The surface this nanobody covered on its target, an alpha/beta hydrolase, combined a helix near the start of the chain with neighbouring loops and strands, presenting a mix of charged, polar and hydrophobic side chains. Every structure and outcome here was computed, and none was measured in a laboratory.

Target sequence: MNIVYIHGLDSKLSNDKKEILQKFGNVIAPEVDYYSNANAIESLIEKLKNEEVQVIIGSSMGGFAAYYISTALQKPALLFNPALKNRSVEQIIPSVPISAPCFKQFVLGNLDDVVNPGDTLAFISKTFNEFTEFQIHLRRGLTHNIPLDVLEEEVSSFLNNAGLDY

Starting binder sequence: EVQLLESGGGEVQPGGSLRLSCAASGFTFSSYGMSWYRQAPGKQREWVSEITSSDTTHYAESVKGRFTISRDNAKNTLYLQMSSLRAEDTAVYYCAKTPDDDISESELHWGQGTLVTVKP

A model of the two together, with the target as the first chain:
Amino acid sequence: MNIVYIHGLDSKLSNDKKEILQKFGNVIAPEVDYYSNANAIESLIEKLKNEEVQVIIGSSMGGFAAYYISTALQKPALLFNPALKNRSVEQIIPSVPISAPCFKQFVLGNLDDVVNPGDTLAFISKTFNEFTEFQIHLRRGLTHNIPLDVLEEEVSSFLNNAGLDY
Amino acid sequence: EVQLLESGGGEVQPGGSLRLSCAASGFTFSSYGMSWYRQAPGKQREWVSEITSSDTTHYAESVKGRFTISRDNAKNTLYLQMSSLRAEDTAVYYCAKTPDDDISESELHWGQGTLVTVKP
């Protein structure tokens, strides 16, 4: 199974988190410069069309990108504290027709002081349509930082909910 | 607050050995990957080695086979065993929590470092 991980601002997928993801499949973790490329989402969509992507995972800014990449590629996504309302570095959102259900699992920290979970829930509530299929996990005690045990638990849950073997 | 204190630096002849230590406090040490960095005079700080929370090790190509990173979670201490030292290894050595997409490199806590000098 090919798993794509989209990192947030000023970072990349750590080896600790990569080791967790590698328990479930082959990890594709492109490096993204959100500061220099306002079209990073479209660039990622074009790159990933050739990678046989099955699932998309992202956190924070990467969660925002993964949200739209998931719809464009019609692949399920796991989104940790995705920065859907506000971003310190804006990105052009490509126009992607919504024509079929595309499963997304949201993991929100009730203590996240970087990406407000209330803002994320409000964004989600405004996007409901005939194709909406979500799971939303508002986790007590979770901040913006995703511990390794939470990452592994949510990936396992997500793959099961998406009907994927690993 | 995160506190990291490097020690064990000194002067050594080419081909010599040193063992660096990093005493850590203010966070759950065993839950994080840890890294060594170095900065030679007039150069940018560069990554040297990493040990993950699961004890998997990674090395920069320039030090592979000569340096060994290790950790002691009971003592909250990170180590770098350096051998076959060369003049180009002369630098101030720093330890840090390994950055990831939740913790940016700009948010890393840096200690004073420990100076390693390999005499010509």
């Amino acid at each position: 199974m090919n798993i794509v991980y989209i990192h947030g601002l000023d970072s990349k997928l750590s080896n600790d988190k990569k080791e967790i993801l590698q328990k479930f499949g082959n990890v594709i973790a492109p490096e993204v410069d959100y500061y220099s490329n306002a079209n990073a989402i479209e660039s990622l969509i074009e790159k990933l069309k050739n990678e046989e992507v099955q699932v998309i995972i992202g956190s924070s800014m990467g969660g925002f990108a993964a949200y739209y990449i998931s719809t464009a590629l019609q692949k399920p996504a796991l989104l940790f504290n995705p920065a859907l309302k506000n971003r310190s570095v804006e990105q052009i959102i490509p126009s992607v027709p919504i024509s079929a259900p595309c499963f997304k699992q949201f993991v929100l920290g009730n203590l996240d002081d970087v990406v407000n979970p209330g803002d994320t829930l409000a964004f989600i509530s405004k996007t409901f349509n005939e194709f909406t299929e979500f799971q939303i996990h508002l986790r007590r005690g979770l901040t913006h930082n995703i511990p390794l045990d939470v990452l592994e638990e949510e990936v396992s849950s997500f793959l099961n909910n998406a009907g994927l073997d690993y | 607050e995160v506190q990291l204190l490097e020690s064990g630096g000194g002067e050594v002849q080419p081909g010599g050995s040193l063992r660096l230590s990093c005493a850590a406090s203010g966070f759950t040490f065993s839950s994080y990957g840890m890294s060594w960095y170095r900065q030679a005079p007039g150069k940018q700080r560069e990554w040297v080695s990493e040990i993950t929370s699961s004890d998997t090790t990674h090395y920069a190509e320039s030090v592979k086979g000569r340096f060994t990173i290790s950790r002691d979670n009971a003592k909250n201490t990170l180590y770098l065993q350096m051998s076959s030292l060369r003049a180009e290894d002369t630098a101030v050595y720093y330890c840090a929590k390994t950055p990831d997409d939740d913790i940016s490199e700009s948010e890393l806590h840096w200690g004073q470092g420990t100076l390693v000098t390999v005499k010509p």

In the starting model, the binder's CDR2 loop lay against the target helix bearing Asn15, Asp16 and Glu19. Its CDR3 loop gathered three acidic residues, Asp100, Asp101 and Asp102, around target Lys17. Each mutant was made from the running best, initially this design, and compared with it.

The Thr52→Ser mutant was predicted to bind far less tightly than the starting design. In CDR2, Thr52 had rested against target Asn15, Asp16 and Glu19. Serine keeps the hydroxyl but lacks the methyl group, which may have helped seat the loop, although the mutant could not be placed reliably enough to tell.

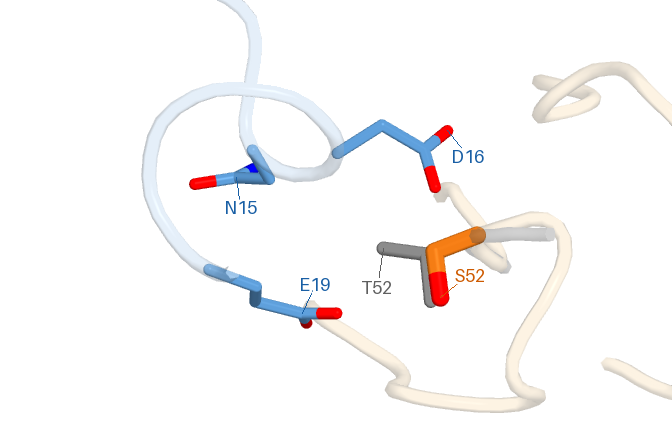
Thr52→Ser laid onto the earlier pose, with the old side chain gray, the new one orange and target Asn15, Asp16 and Glu19 blue. Dashes in these pictures mark polar contacts in a single prediction; some don't hold up in repeat predictions, and the text doesn't count them.

Where Asp100→Tyr was made in CDR3, predicted affinity fell sharply. The aspartate had touched target Ser14 and formed a salt bridge with Lys17, which a neutral tyrosine cannot do. The model settled on no dependable arrangement, so the ring's contacts were unknown.

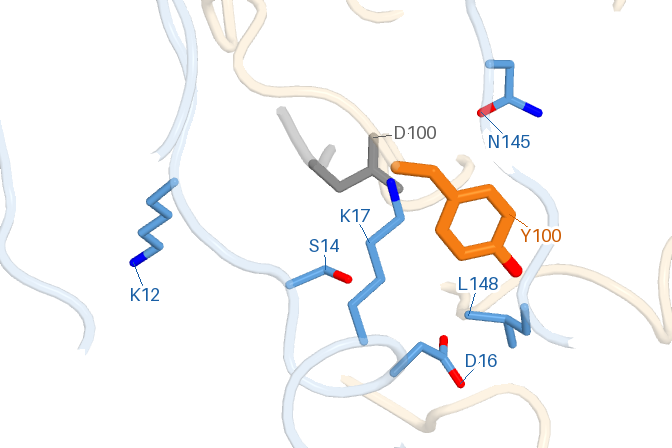
Asp100→Tyr laid onto the earlier pose, near target Ser14, Asp16 and Lys17.

When His58→Tyr was applied to CDR2, computed binding went up, and this mutant became the running best. Both rings lay against target Asn15. The larger tyrosine may have covered that amide better, but no new contact accounted for the gain.

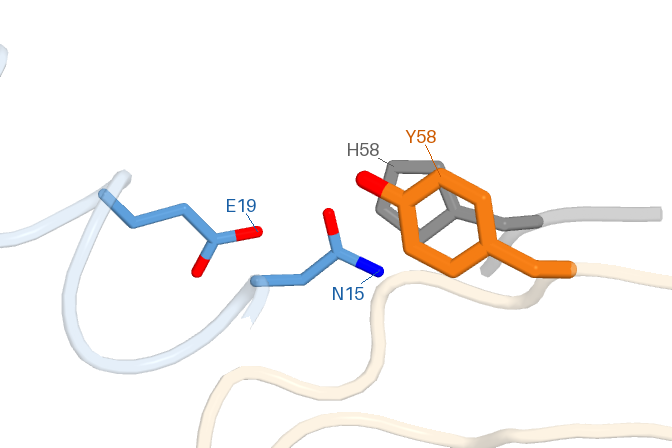
His58→Tyr with target Asn15 and Glu19.

The predicted verdict on Glu50→Arg + Tyr58→Phe was much worse binding. Both CDR2 residues had met target Asn15, the glutamate through a hydrogen bond and the tyrosine through packing. Arginine removed a negative charge close to target Asp16, yet no trustworthy complex emerged. Its length or the loss of the tyrosine hydroxyl could have been responsible, and the pair left these possibilities unresolved.

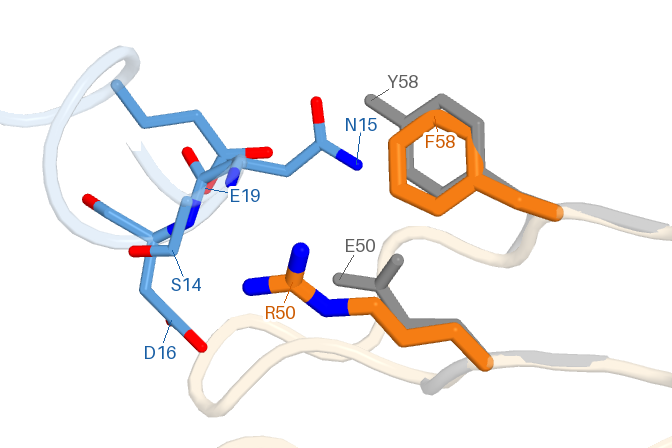
Glu50→Arg + Tyr58→Phe laid onto the earlier pose, beside target Asn15, Asp16 and Glu19.

In the Ser53→Phe mutant, the binder's modelled hold on the target was stronger. This CDR2 position gave up a side-chain hydrogen bond to target Asp16 but kept its backbone one, while the ring settled against Asp16, Glu19, Ile20 and Leu148. Covering the hydrophobic isoleucine and leucine probably outweighed the lost bond. Phe53 was carried forward with Tyr58.

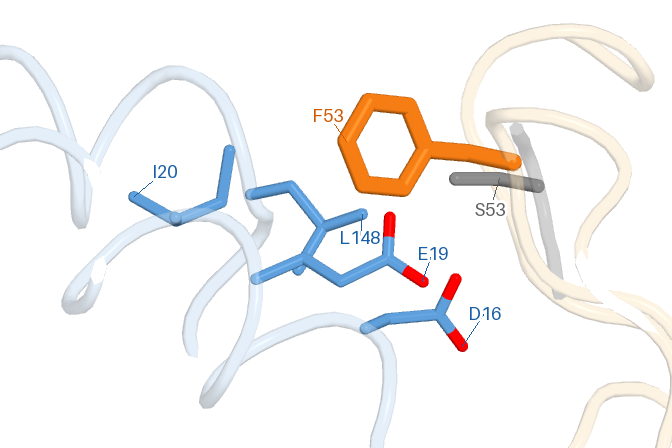
Ser53→Phe among target Asp16, Glu19, Ile20 and Leu148.

On this background, the Asp100→Tyr mutant was predicted to bind far less tightly than the running best. Packing against target Ser14 and Lys17 disappeared with the salt bridge, and the tyrosine lay instead against Asn145, Ile146 and Pro147. Binder Thr52, Asp101 and Asp102 also lost contacts, suggesting that the ring had shifted the whole fit.

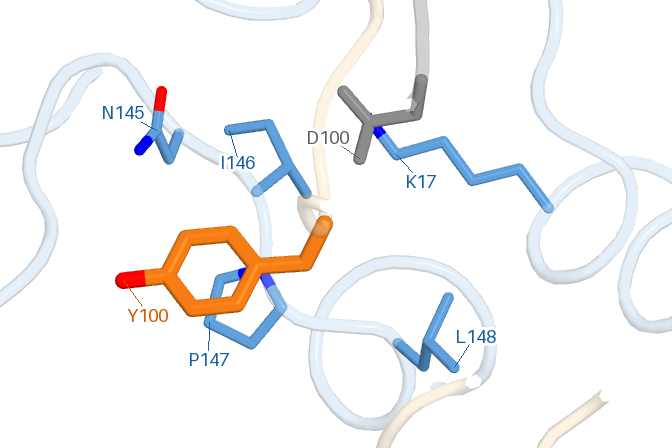
Asp100→Tyr near target Asn145, Ile146 and Pro147, with the old binder laid onto the new pose.

With Asp101→Asn in CDR3, computed affinity slipped. The aspartate had hydrogen-bonded to target Tyr5, leaned on His7 and used its backbone to bond with Ser11 and Lys12. Asparagine, similar in shape but uncharged, lay against target Asn145 instead. Binder Asp102 took over the Tyr5 bond and Asp100 lost its salt bridge, so the charge may have helped position the loop.

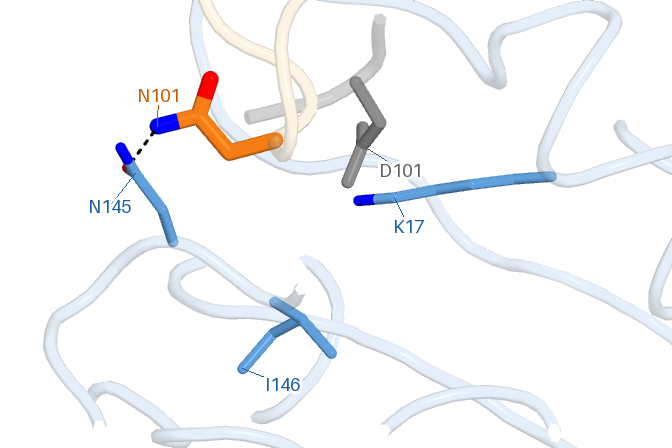
Asp101→Asn near target Lys17, Asn145 and Ile146, with the old binder laid onto the new pose.

When Ser31→Gly was applied to CDR1, predicted binding stayed about flat. Either residue only grazed target Leu148, so the serine side chain apparently contributed little. Binder Asp102 lost its contact with target His144 at no evident cost, and the running best kept Ser31.

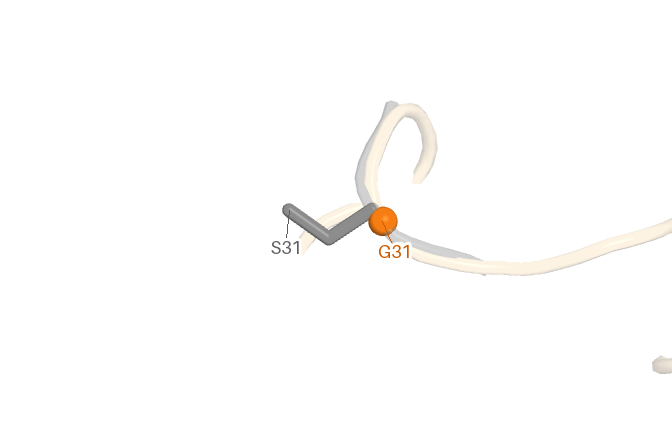
Ser31→Gly, with no target residue close enough to be drawn.

For Tyr32→His + Asp100→Tyr, the computed verdict was greatly improved binding, and both mutations were carried forward. In CDR1, Tyr32 had skimmed target Asp16 and Pro147, and His32 merely brushed Asp16. Tyr100 surrendered the salt bridge but stayed against target Ser14 and Lys17, reached Asp16 and Leu148, and hydrogen-bonded to Asp16. Binder Thr52, Asp101 and Asp102 gave up some contact.

Asp100→Tyr alone had fared badly on the same background, so the tyrosine's success depended on His32. Perhaps the smaller histidine left room for the ring to settle on the helix. What Tyr32→His would do alone was not tested.

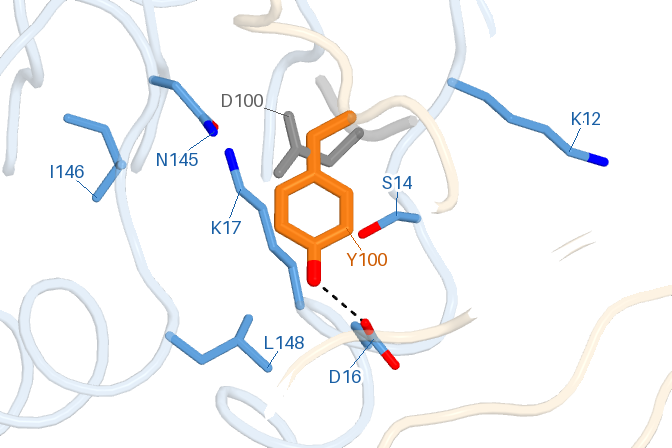
Asp100→Tyr in the double mutant, with target Ser14, Asp16, Lys17 and Leu148.

In the Tyr58→Gln mutant, the expected hold on the target was weaker. Glutamine scarcely reached target Asn15, where tyrosine had rested. Together with the earlier histidine, this suggested that a broad ring served this position better than a small ring or a flexible polar chain.

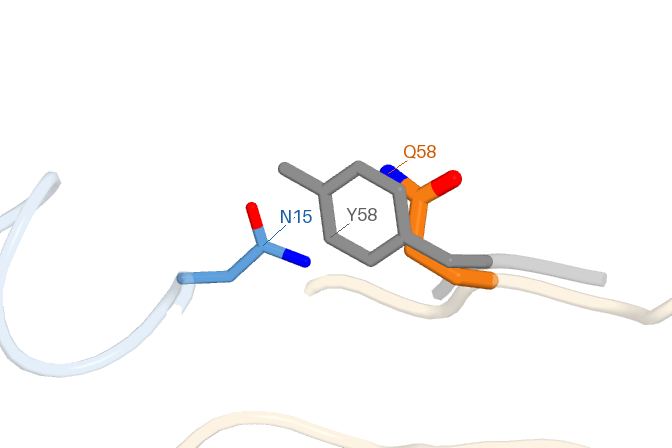
Tyr58→Gln beside target Asn15.

The Glu107→Leu mutant was modelled as binding far less tightly than the running best. This CDR3 glutamate had only glancing contact with target Asn145, and leucine had no lasting partner, so direct contacts did not explain the drop. Binder Tyr100, however, left target Ser14 and Asp16 and met Asn145, hinting that the glutamate supported the loop's shape.

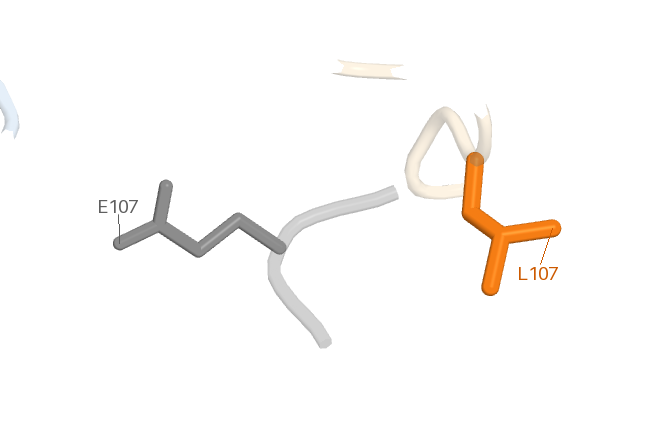
Glu107→Leu, with the old binder laid onto the new pose and no target residue near enough to be drawn.

Where Tyr100→Asn was made, predicted affinity dropped steeply. Asparagine still touched target Lys17 but lost Ser14, Leu148 and Asp16, including the hydrogen bond. It offered neither tyrosine's broad surface nor aspartate's charge, which probably left it little to hold on with.

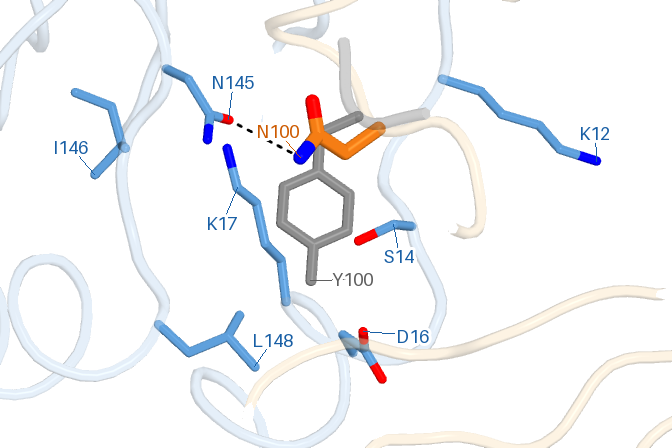
Tyr100→Asn with target Ser14, Asp16, Lys17 and Leu148.

Once Asp102→Arg was applied to CDR3, computed binding went far down. The aspartate had formed a salt bridge with target Lys17, touched Asn145 and hydrogen-bonded to the backbone of Ile146. Arginine only brushed Asp10 and Ser11, plausibly because it was too long for the site and repelled by the lysine. Binder Asp101 and Ile103 gained contacts, but Tyr100 lost target Ser14 and Asp16.

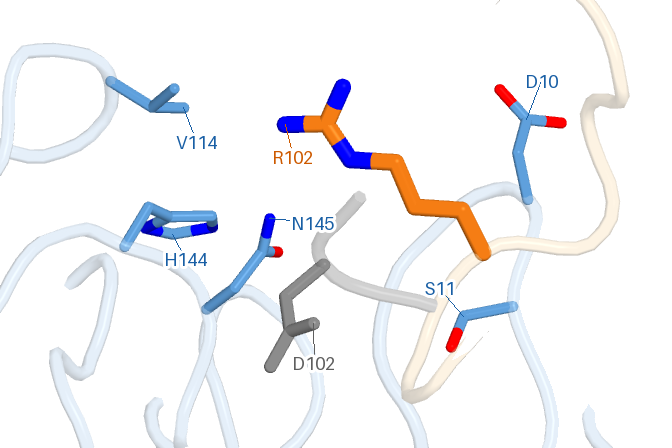
Asp102→Arg near target Asp10, Ser11 and Asn145, with the old binder laid onto the new pose.

The predicted verdict on Pro99→Asp was greatly worsened binding. Neither residue at this CDR3 position engaged the target much, proline grazing Ser14 and aspartate Asn145. The effect seemed indirect: binder Tyr100 lost target Asp16 and Lys17, while binder Asp101 picked up Leu13 and Ser14. Proline restricts the backbone and may have kept its neighbours in place.

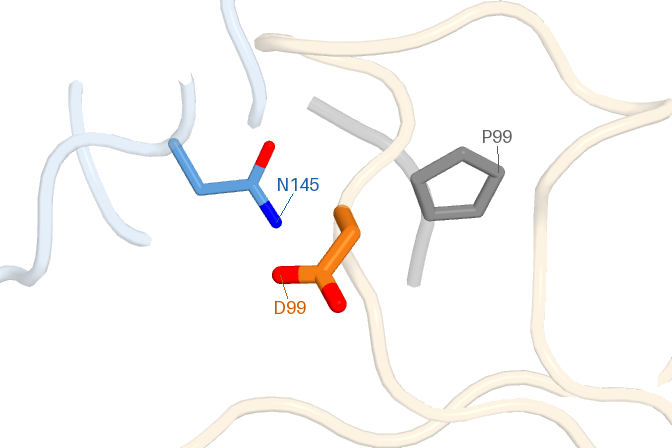
Pro99→Asp with target Asn145.

In the Asp102→Tyr mutant, the modelled hold was much weaker. The ring lay against target His144 and Asn145 but replaced neither the Lys17 salt bridge nor the bond to the Ile146 backbone. Neighbouring binder Asp101 also lost target His7 and Gly8. As with arginine, the result pointed to a site suited to a short acidic side chain.

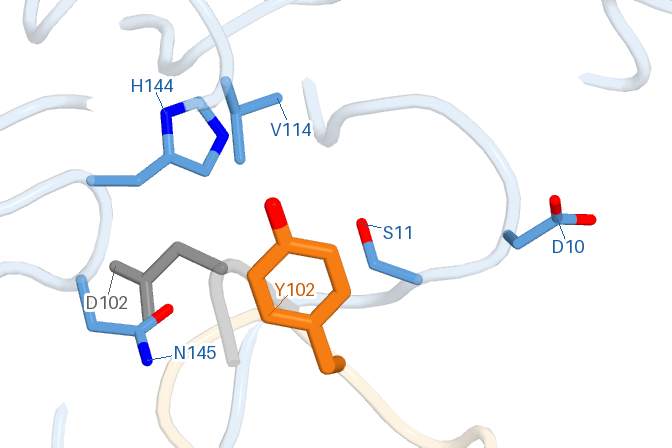
Asp102→Tyr near target His144 and Asn145, with the old binder laid onto the new pose.

The Thr52→Lys mutant was predicted to bind far less tightly than the running best. Threonine had nestled against target Asn15 and Glu19, hydrogen-bonding to the latter. Lysine could in principle pair with that glutamate, but the model found no reliable way to seat the binder. Since smaller serine had also fared badly, threonine's compact, branched shape probably mattered.

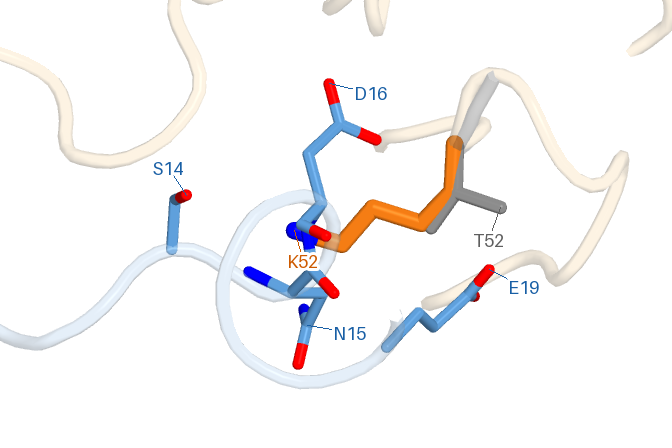
Thr52→Lys laid onto the earlier pose, near target Asn15, Asp16 and Glu19.

The best design overall carried Tyr32→His + Ser53→Phe + His58→Tyr + Asp100→Tyr. Its interface was modelled with confidence, and its predicted binding was far better than that of the starting design.

Final binder sequence: EVQLLESGGGEVQPGGSLRLSCAASGFTFSSHGMSWYRQAPGKQREWVSEITFSDTTYYAESVKGRFTISRDNAKNTLYLQMSSLRAEDTAVYYCAKTPYDDISESELHWGQGTLVTVKP

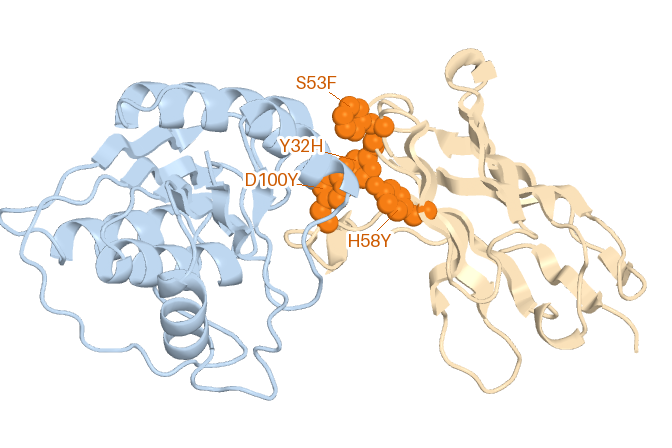
The whole final complex, with the target pale blue, the binder pale orange and the side chains that differ from the start as orange spheres.

Against this target, the predictions favored a binder that covered the helix with aromatic rings while keeping its polar anchors. In CDR2, that meant phenylalanine at 53 over target Ile20 and Leu148, tyrosine at 58 against Asn15, and compact threonine at 52. Around them, binder Gly33 bonded through its backbone to target Asp16, Glu50 bonded to Asn15, and Ser54 and Thr56 to Glu19, though none of these four was varied alone. In CDR3, the predictions favored tyrosine at 100, provided histidine occupied 32, and aspartates at 101 and 102 to meet target Tyr5, Lys17 and nearby backbone groups.

They disfavored shrinking or lengthening binder Thr52, removing the ring at 58 or the charge at 101, and putting a bulky or positive side chain at 102. They also favored leaving binder Pro99 and Glu107 alone, since both appeared to position CDR3 despite hardly meeting the target.